Designing a minibinder against a bacterial glyoxylase

The target is a bacterial glyoxylase of beta-lactamase superfamily II, possibly just one domain of the protein.

Target sequence: MILEHYVVGMLQTNCYLVADEETRQAVVIDPGGDAERIAGRIRQLGLDLVGILNTHGHFDHVMDAWTLKEELGGLIFLHPKDEPLLSDHKVGLGALFASLAKSPRGKVDEWLEEGEELTFGSIRMTVLETPGHTPGHVAFHLPDAGVLFVGDTLFAGSIGRTDFPGGSYNQLIRSVEEKIFTLDGKTKVFPGHGPQTTVERERRTNPFFN

Starting minibinder, 76 residues: QDDDDQKQELVQLDENNFVAIVTFRGRTFQFLVEVDENGKPTATLIEGQLPDDYDVEAKYGRDEYGKPFVVVTVSR

In silico complex, binder last:
Amino acid sequence: MILEHYVVGMLQTNCYLVADEETRQAVVIDPGGDAERIAGRIRQLGLDLVGILNTHGHFDHVMDAWTLKEELGGLIFLHPKDEPLLSDHKVGLGALFASLAKSPRGKVDEWLEEGEELTFGSIRMTVLETPGHTPGHVAFHLPDAGVLFVGDTLFAGSIGRTDFPGGSYNQLIRSVEEKIFTLDGKTKVFPGHGPQTTVERERRTNPFFN
Amino acid sequence: QDDDDQKQELVQLDENNFVAIVTFRGRTFQFLVEVDENGKPTATLIEGQLPDDYDVEAKYGRDEYGKPFVVVTVSR
Repeated sequence: MILEHYVVGMLQTNCYLVADEETRQAVVIDPGGDAERIAGRIRQLGLDLVGILNTHGHFDHVMDAWTLKEELGGLIFLHPKDEPLLSDHKVGLGALFASLAKSPRGKVDEWLEEGEELTFGSIRMTVLETPGHTPGHVAFHLPDAGVLFVGDTLFAGSIGRTDFPGGSYNQLIRSVEEKIFTLDGKTKVFPGHGPQTTVERERRTNPFFN
Repeated sequence: QDDDDQKQELVQLDENNFVAIVTFRGRTFQFLVEVDENGKPTATLIEGQLPDDYDVEAKYGRDEYGKPFVVVTVSR
């Protein structure tokens, strides 16, 4: 399995590339910026981009998804409860970034739901609904690889913001406790911002749960 | 570790607005720093949440070449 990490866009979003080495099928998670660099790397590795997966609908995670699809193909995935966020980037701090963020020009190809399995080559992902940062927030779990892409639910030593429209602190706490902290403690956590961590480390030391 | 266990990455958005990515004791915080017309900075958390016993201070200045910069300090 190929796993690469890029820090992209003005808000320094973590974008992840996951690929099957044998089939060369790949997905990109949260292409919030720098589509030309991402596309260049995918071409350099000889990968077939089949999916563009979004943990949630905030512009710093989705902004270059349609540019990337235009360049390389692949299906764009989002949870249906986050569809309104694709056009509503002007609320809260988004007003400052409205001139930098552009409305997506395309449509979502596939709607995510709880417990859905996504497969590409030998790689298996399970969709976990993790609302609280946004209403349609999801995490992507690779149980065989011991990897979890959590977007903006859980960070090293922190949690995602819950004070934007559609956010809920109590919902985010429940999502982490029920969907993330119940996983194997050695599971590697790849957040939407900042450094990677583990389920066990955050369960033990994260001040929002201890 | 010492009290200087803070790192900052700074992205300037325009003349008066910055994103500061601050790592303090293994915790990452992302701030929007807005500088008003009098040069007073205000830091607002963009990503993550700040535990209640943490404090945030922002300072605005210019380097030896006149380039604007901000420093966000997180402390307990």

The site is mostly loops, including target residues M10 to Q12, F97, H133, D152, F155 to T162, H193, P207 and F208, with helices supplying L93, L96, L100 and Y169. Every structure and outcome here comes from computation, not measurement.

Each step makes changes to the binder in the incumbent, the best design so far, and is compared with it. The first incumbent is the starting design, which has no reliable placement on the target.

What happens with Q30R in the third strand and R76Q at the C-terminus? The design ranks worse. The pair moves a positive charge from the tail into the sheet, but neither version docks convincingly, so there are no trustworthy contacts to explain the result.

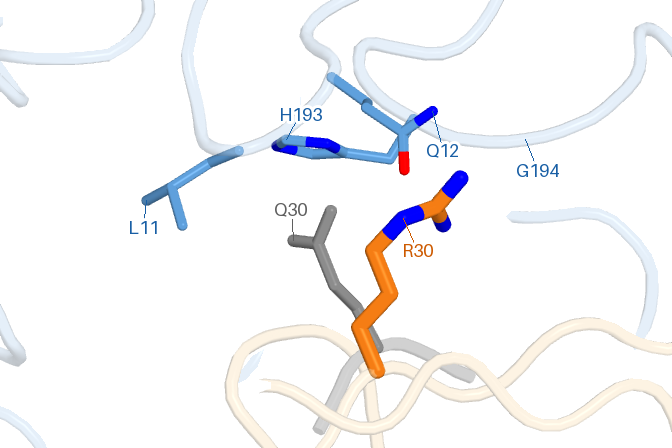
Q30R near target L11, Q12 and H193, with the old side chain gray, the new one orange and target residues blue. Here and below, any dashes link polar atoms that lie close in one sampled model; the text goes by what most predictions agree on, which may be fewer bonds.

How do V11A and L13R, both in the first strand, fare? Computed binding goes down. One hydrophobic side chain shrinks and another becomes charged, while the binder's position stays uncertain.

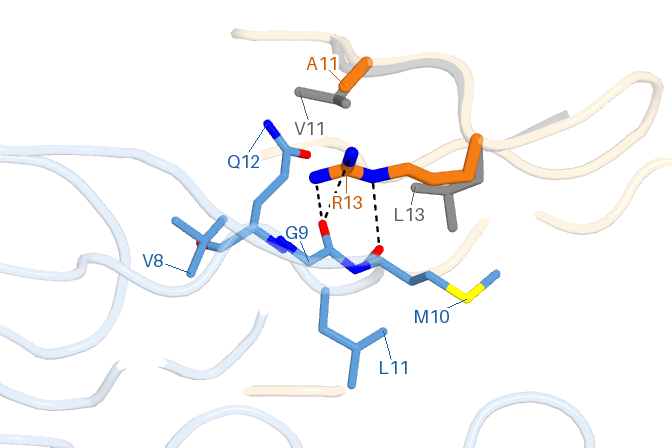
V11A and L13R near target V8 to Q12, with the old binder laid onto the new pose.

What about E47A in the fourth strand, with L50P in the following loop? This is predicted to be harmful. Alanine removes a carboxylate and proline restricts the backbone, but without a dependable pose neither can be tied to the loss.

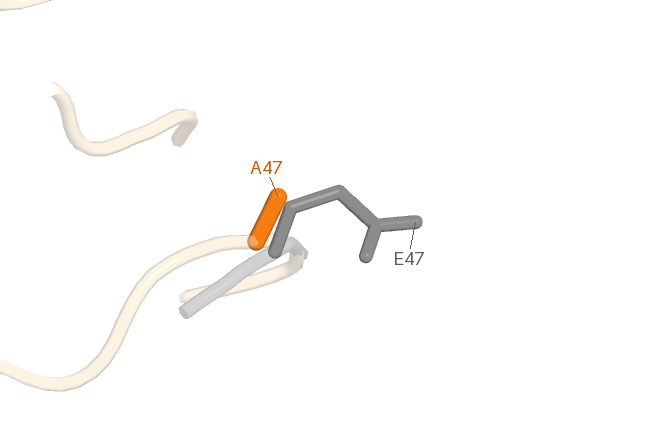
E47A, with the old binder laid onto the new pose and no target residue close enough to draw.

Suppose the same stretch takes E47H and Q49F? Predicted affinity decreases. Rings replace two flexible polar side chains, and the model still cannot place the binder with confidence.

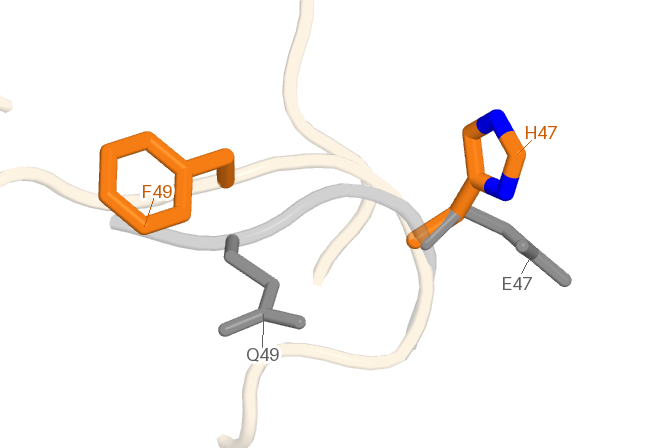
E47H and Q49F, with the old binder laid onto the new pose and no target residue within drawing range.

What follows from L13F in the first strand and I46E in the fourth? The result is a predicted loss. Leucine becomes aromatic and isoleucine acidic, again with no settled interface to interpret. The starting design remains the incumbent.

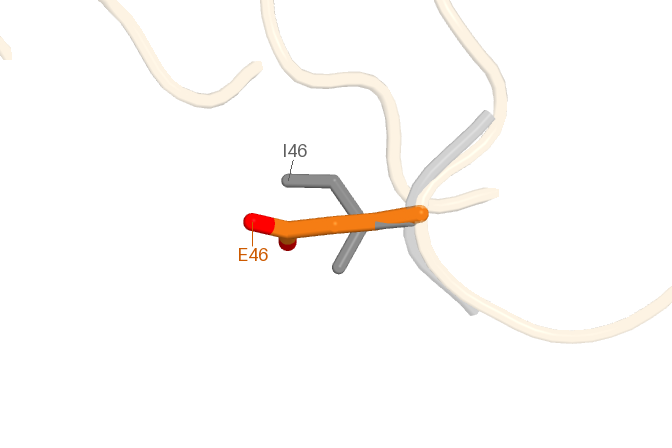
I46E, with the old binder laid onto the new pose and no target residue near enough to show.

What do R27Y in the third strand and P51L in the loop after the fourth do? The design ranks better, and both changes carry forward. A credible pose appears, with binder Y27 resting against target A156 and G157, and binder L51 against target P207 and F208. A ring and a leucine plausibly suit this nonpolar surface better than a charged arginine, though the step cannot divide the credit.

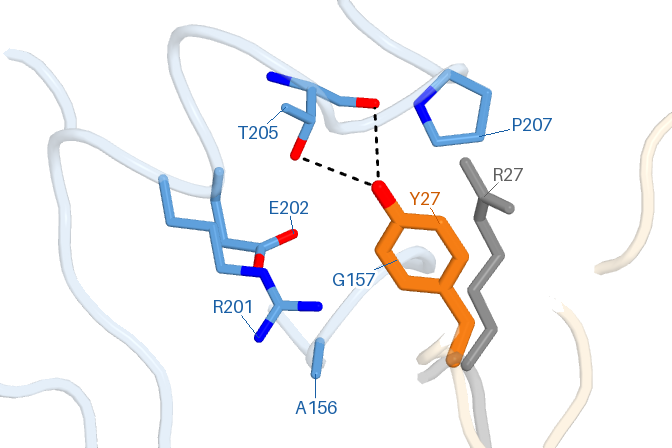
R27Y beside target A156, G157, T205 and P207.

How does Y27R combined with E47D compare? It ranks worse, and the pose becomes uncertain again. In the incumbent, binder E47 lies against target D152, F155, R161 and H193 and hydrogen-bonds to the backbone of R161, despite sharing D152's negative charge. Aspartate may be too short for that role, or the missing tyrosine may be responsible. L51 is still present, so it does not secure the pose in this combination.

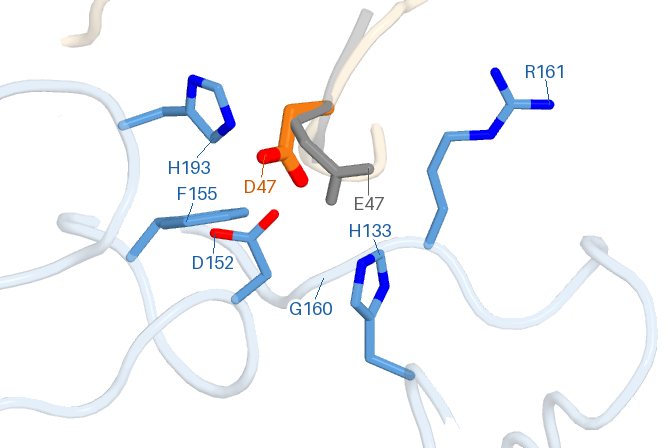
E47D among target H133, D152, F155, R161 and H193.

What comes of the loop changes Q49E and L50V? Predicted affinity is about the same, and the incumbent stays. Binder Q49 had hydrogen-bonded to target T162 and the G160 backbone, used its own backbone to bond with S158 and I159, and leaned on I159 and F208. Binder L50 only grazed F208. Neither replacement makes a lasting contact, but the binder adopts a different pose, so the tie says little about Q49's value in the original one.

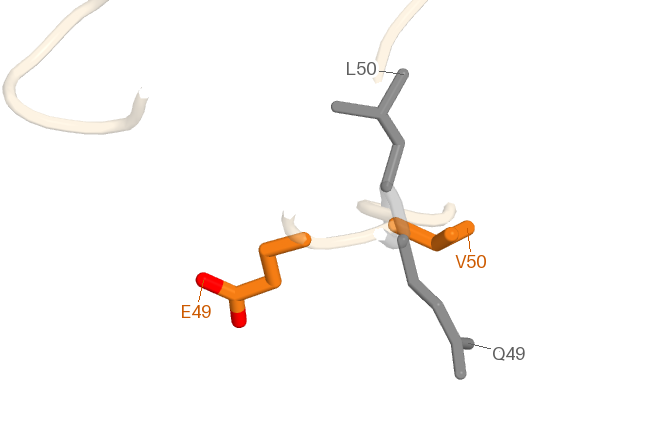
Q49E and L50V, with the old binder laid onto the new pose and no target residue close enough to draw.

What is the effect of Q8M in the first strand and L32F in the third? There is a large predicted gain, and this becomes the incumbent. Position 8 has no consistent target contact before or after. Binder L32 touched only target F97, whereas F32 also reaches M10, L11 and L100. The broad ring probably fills this hydrophobic patch better, although a contribution from M8 cannot be excluded.

Other contacts shift too. Binder L13 now meets target Q12, binder N17 meets M10, and binder Y27 trades G157 for F208. Binder I46 leaves F97, and Q49 loses its backbone bond to S158.

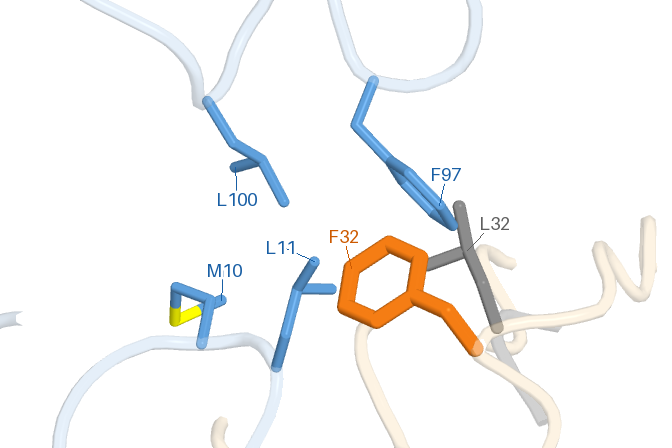
L32F with target M10, L11, F97 and L100.

Where do Y27F and Q49M leave the design? Computed binding goes down. Binder F27 lies on target P207 and F208 just as the tyrosine does. Binder M49 keeps I159 and F208 and touches R161, but loses Y169 and the hydrogen bonds to G160 and T162. Binder E47 also loses a hydrogen bond to target H133. Methionine's lack of an amide is the likelier cause, though the tyrosine hydroxyl is not tested separately.

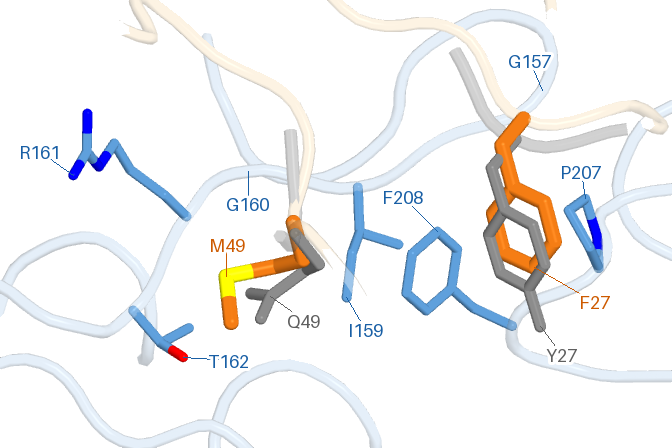
Y27F and Q49M near target I159 to T162, P207 and F208.

What happens when L51P is paired with R76Q? Predicted affinity increases, and both changes are kept. Neither loop position holds a target contact in either design, so the leucine introduced earlier is no longer part of the interface. A backbone hydrogen bond between binder T28 and target G157 even disappears. The contacts do not explain this gain.

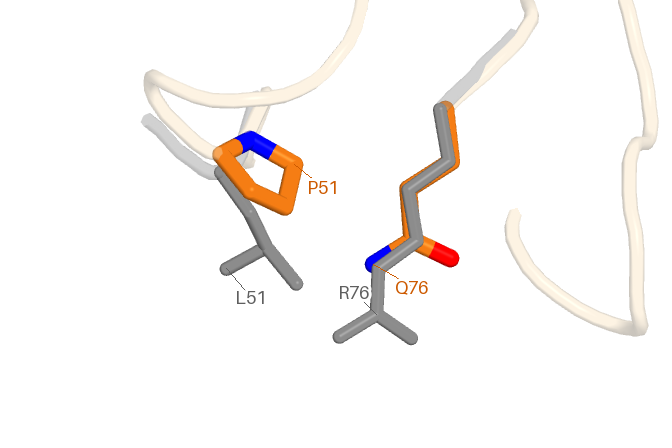
L51P and R76Q, with no target residue near enough to show.

How does the design respond to T44F in the fourth strand plus Q49V? It ranks far worse. Binder T44 sits against target L96 and F97, but the bulkier phenylalanine merely brushes F97. Binder V49 retains I159 and F208 while giving up Y169 and the bonds to G160 and T162, and the E47 bond to target H133 goes too. A poorly fitting ring and a missing amide could both contribute.

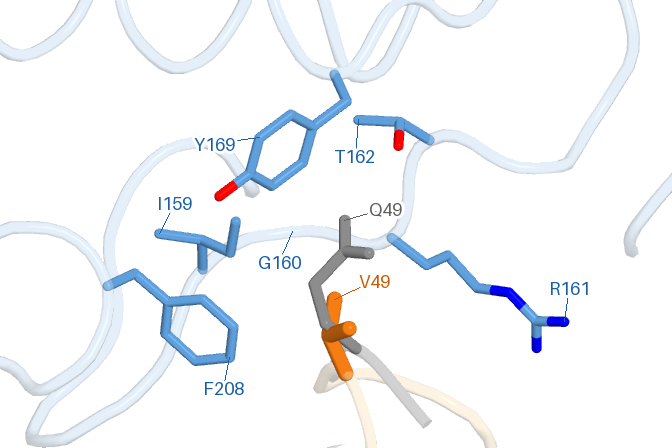
Q49V beside target I159 to T162, Y169 and F208.

What about Y27K and Q30V, both in the third strand? Computed binding goes down sharply. The binder no longer has a reliable pose. Lysine puts a charge where the tyrosine covered target P207 and F208, and valine cannot make the hydrogen bond that binder Q30 forms as it rests against target H193. Either could unsettle the interface.

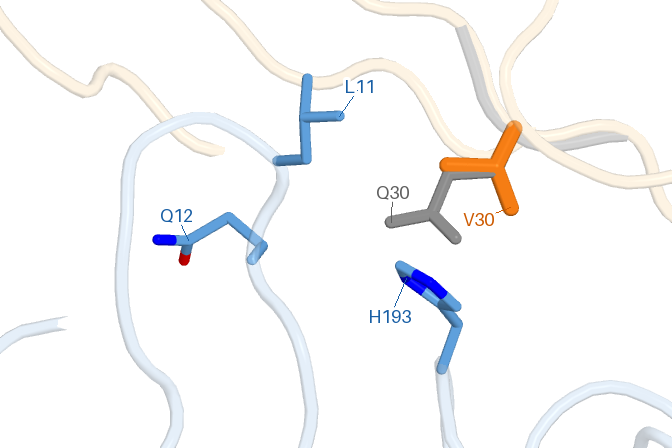
Q30V near target L11, Q12 and H193, with the variant laid onto the earlier design's pose.

What do T44I and E47W bring to the fourth strand? They bring a large predicted loss. Binder I44 keeps threonine's contacts with target L96 and F97, which points suspicion at the tryptophan. W47 touches target F155, H193 and G194, but forfeits the hydrogen bonds to H133 and the R161 backbone, while binder Q30 stops packing against H193. Removing the like charge beside target D152 apparently does not make up for these polar interactions.

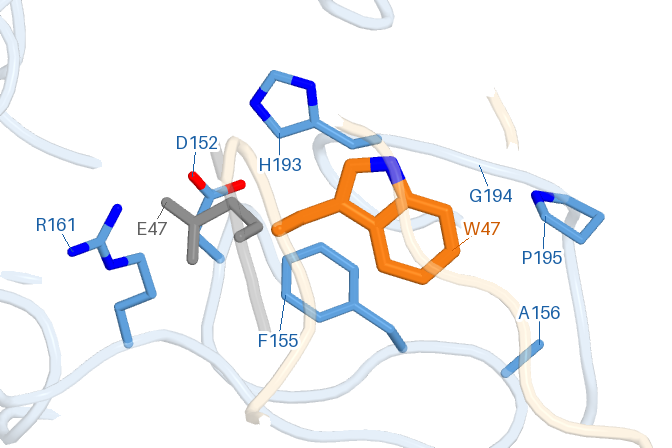
E47W among target D152, F155, R161, H193 and G194.

How do Y27L and F32I perform together? Predicted affinity decreases steeply. Binder L27 still reaches target P207 and F208, but I32 keeps only F97, abandoning M10, L11 and L100. Binder E47 also loses its bond to H133 and its contact with D152. Isoleucine covers as little of the patch as leucine did, supporting the inference that position 32 needs a ring's reach.

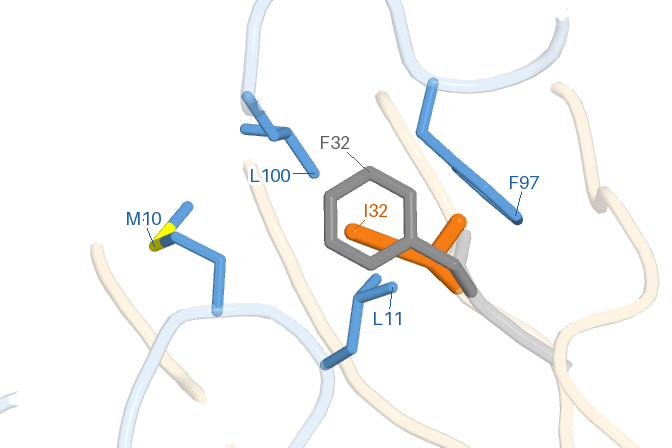
F32I with target M10, L11, F97 and L100.

What results from G26K, in the loop before the third strand, with Q49N? The pair is predicted to be very harmful. Position 26 only skims target G157 and P207 either way. Binder N49 hydrogen-bonds to the backbones of target I159 and G160 and touches F208, but loses the bond to T162 and the packing against I159 and Y169. The shorter amide may lack reach, and replacing glycine may also strain the binder's loop.

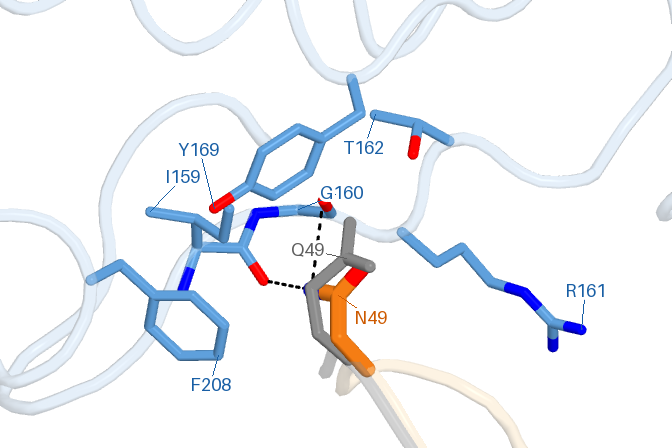
Q49N near target I159 to T162, Y169 and F208.

How do Q30N and F32W compare with the incumbent? The design ranks worse. Binder W32 meets the same target residues as phenylalanine, while N30 loses the hydrogen bond to target H193 and hardly reaches it. Binder T28 gains hydrogen bonds to the backbones of A156 and G157, without rescuing the result. Shortening residue 30 is the more visible defect, though tryptophan may also fit less well.

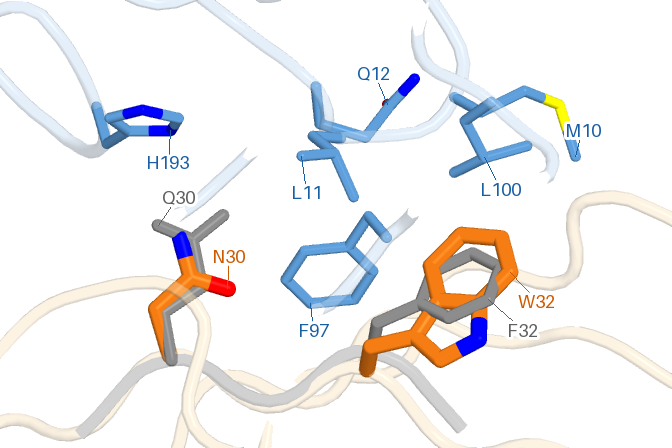
Q30N and F32W with target M10, L11, F97, L100 and H193.

What happens with the neighboring changes G26I and Y27D? Computed binding goes down by a wide margin. The pose becomes unreliable, as it does with arginine or lysine at binder position 27. A charge of either sign seems ill suited to target P207 and F208, although each comes with a second change, here a branched residue in place of a flexible glycine.

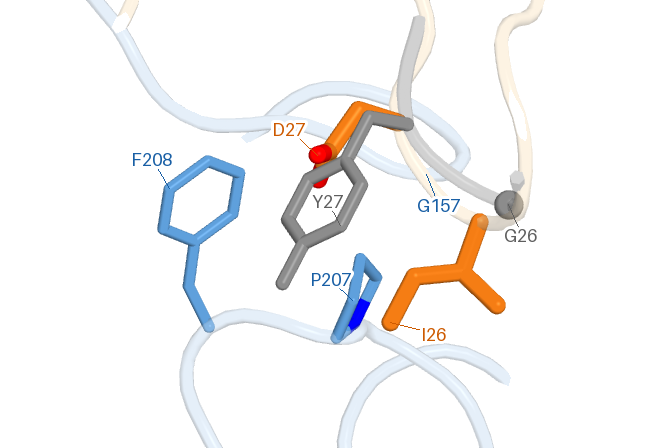
G26I and Y27D near target G157, P207 and F208, with the variant laid onto the earlier design's pose.

The best design overall is the incumbent from the L51P and R76Q step. It differs from the start by Q8M, R27Y, L32F and R76Q, ranks far better, and has a confidently predicted interface.

Final sequence: QDDDDQKMELVQLDENNFVAIVTFRGYTFQFFVEVDENGKPTATLIEGQLPDDYDVEAKYGRDEYGKPFVVVTVSQ

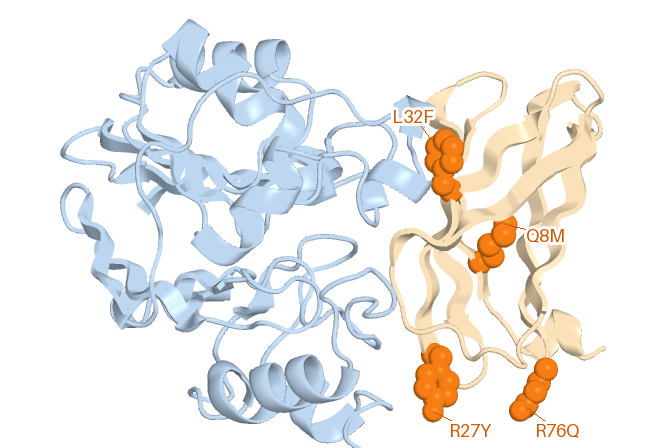
The final complex, with the target pale blue, the binder pale orange and side chains that differ from the start as orange spheres.

The predictions favor a binder whose third and fourth strands and adjoining loop combine hydrophobic packing with well-placed polar groups, with the caveat that every change was tested in a pair. Binder position 32 favors phenylalanine against target M10, L11, F97 and L100. Position 27 favors an uncharged side chain on target P207 and F208, with tyrosine in the best design.

Among the polar positions, the predictions favor glutamine at binder 30 to reach target H193, glutamate at 47 to bond with H133 and the R161 backbone, and glutamine at 49 to bond with G160 and T162. Binder T44, L13, N17, V19 and I46 add packing around the hydrophobic patch and target Q12, while the backbones of binder T28 and L45 bond to target S158 and R161.

In this pose, the predictions argue against a charge at binder position 27, a smaller aliphatic residue at 32, a bulky ring at 44 or 47, replacing G26, and shortening the side chains at 30, 47 and 49 or removing their polar groups.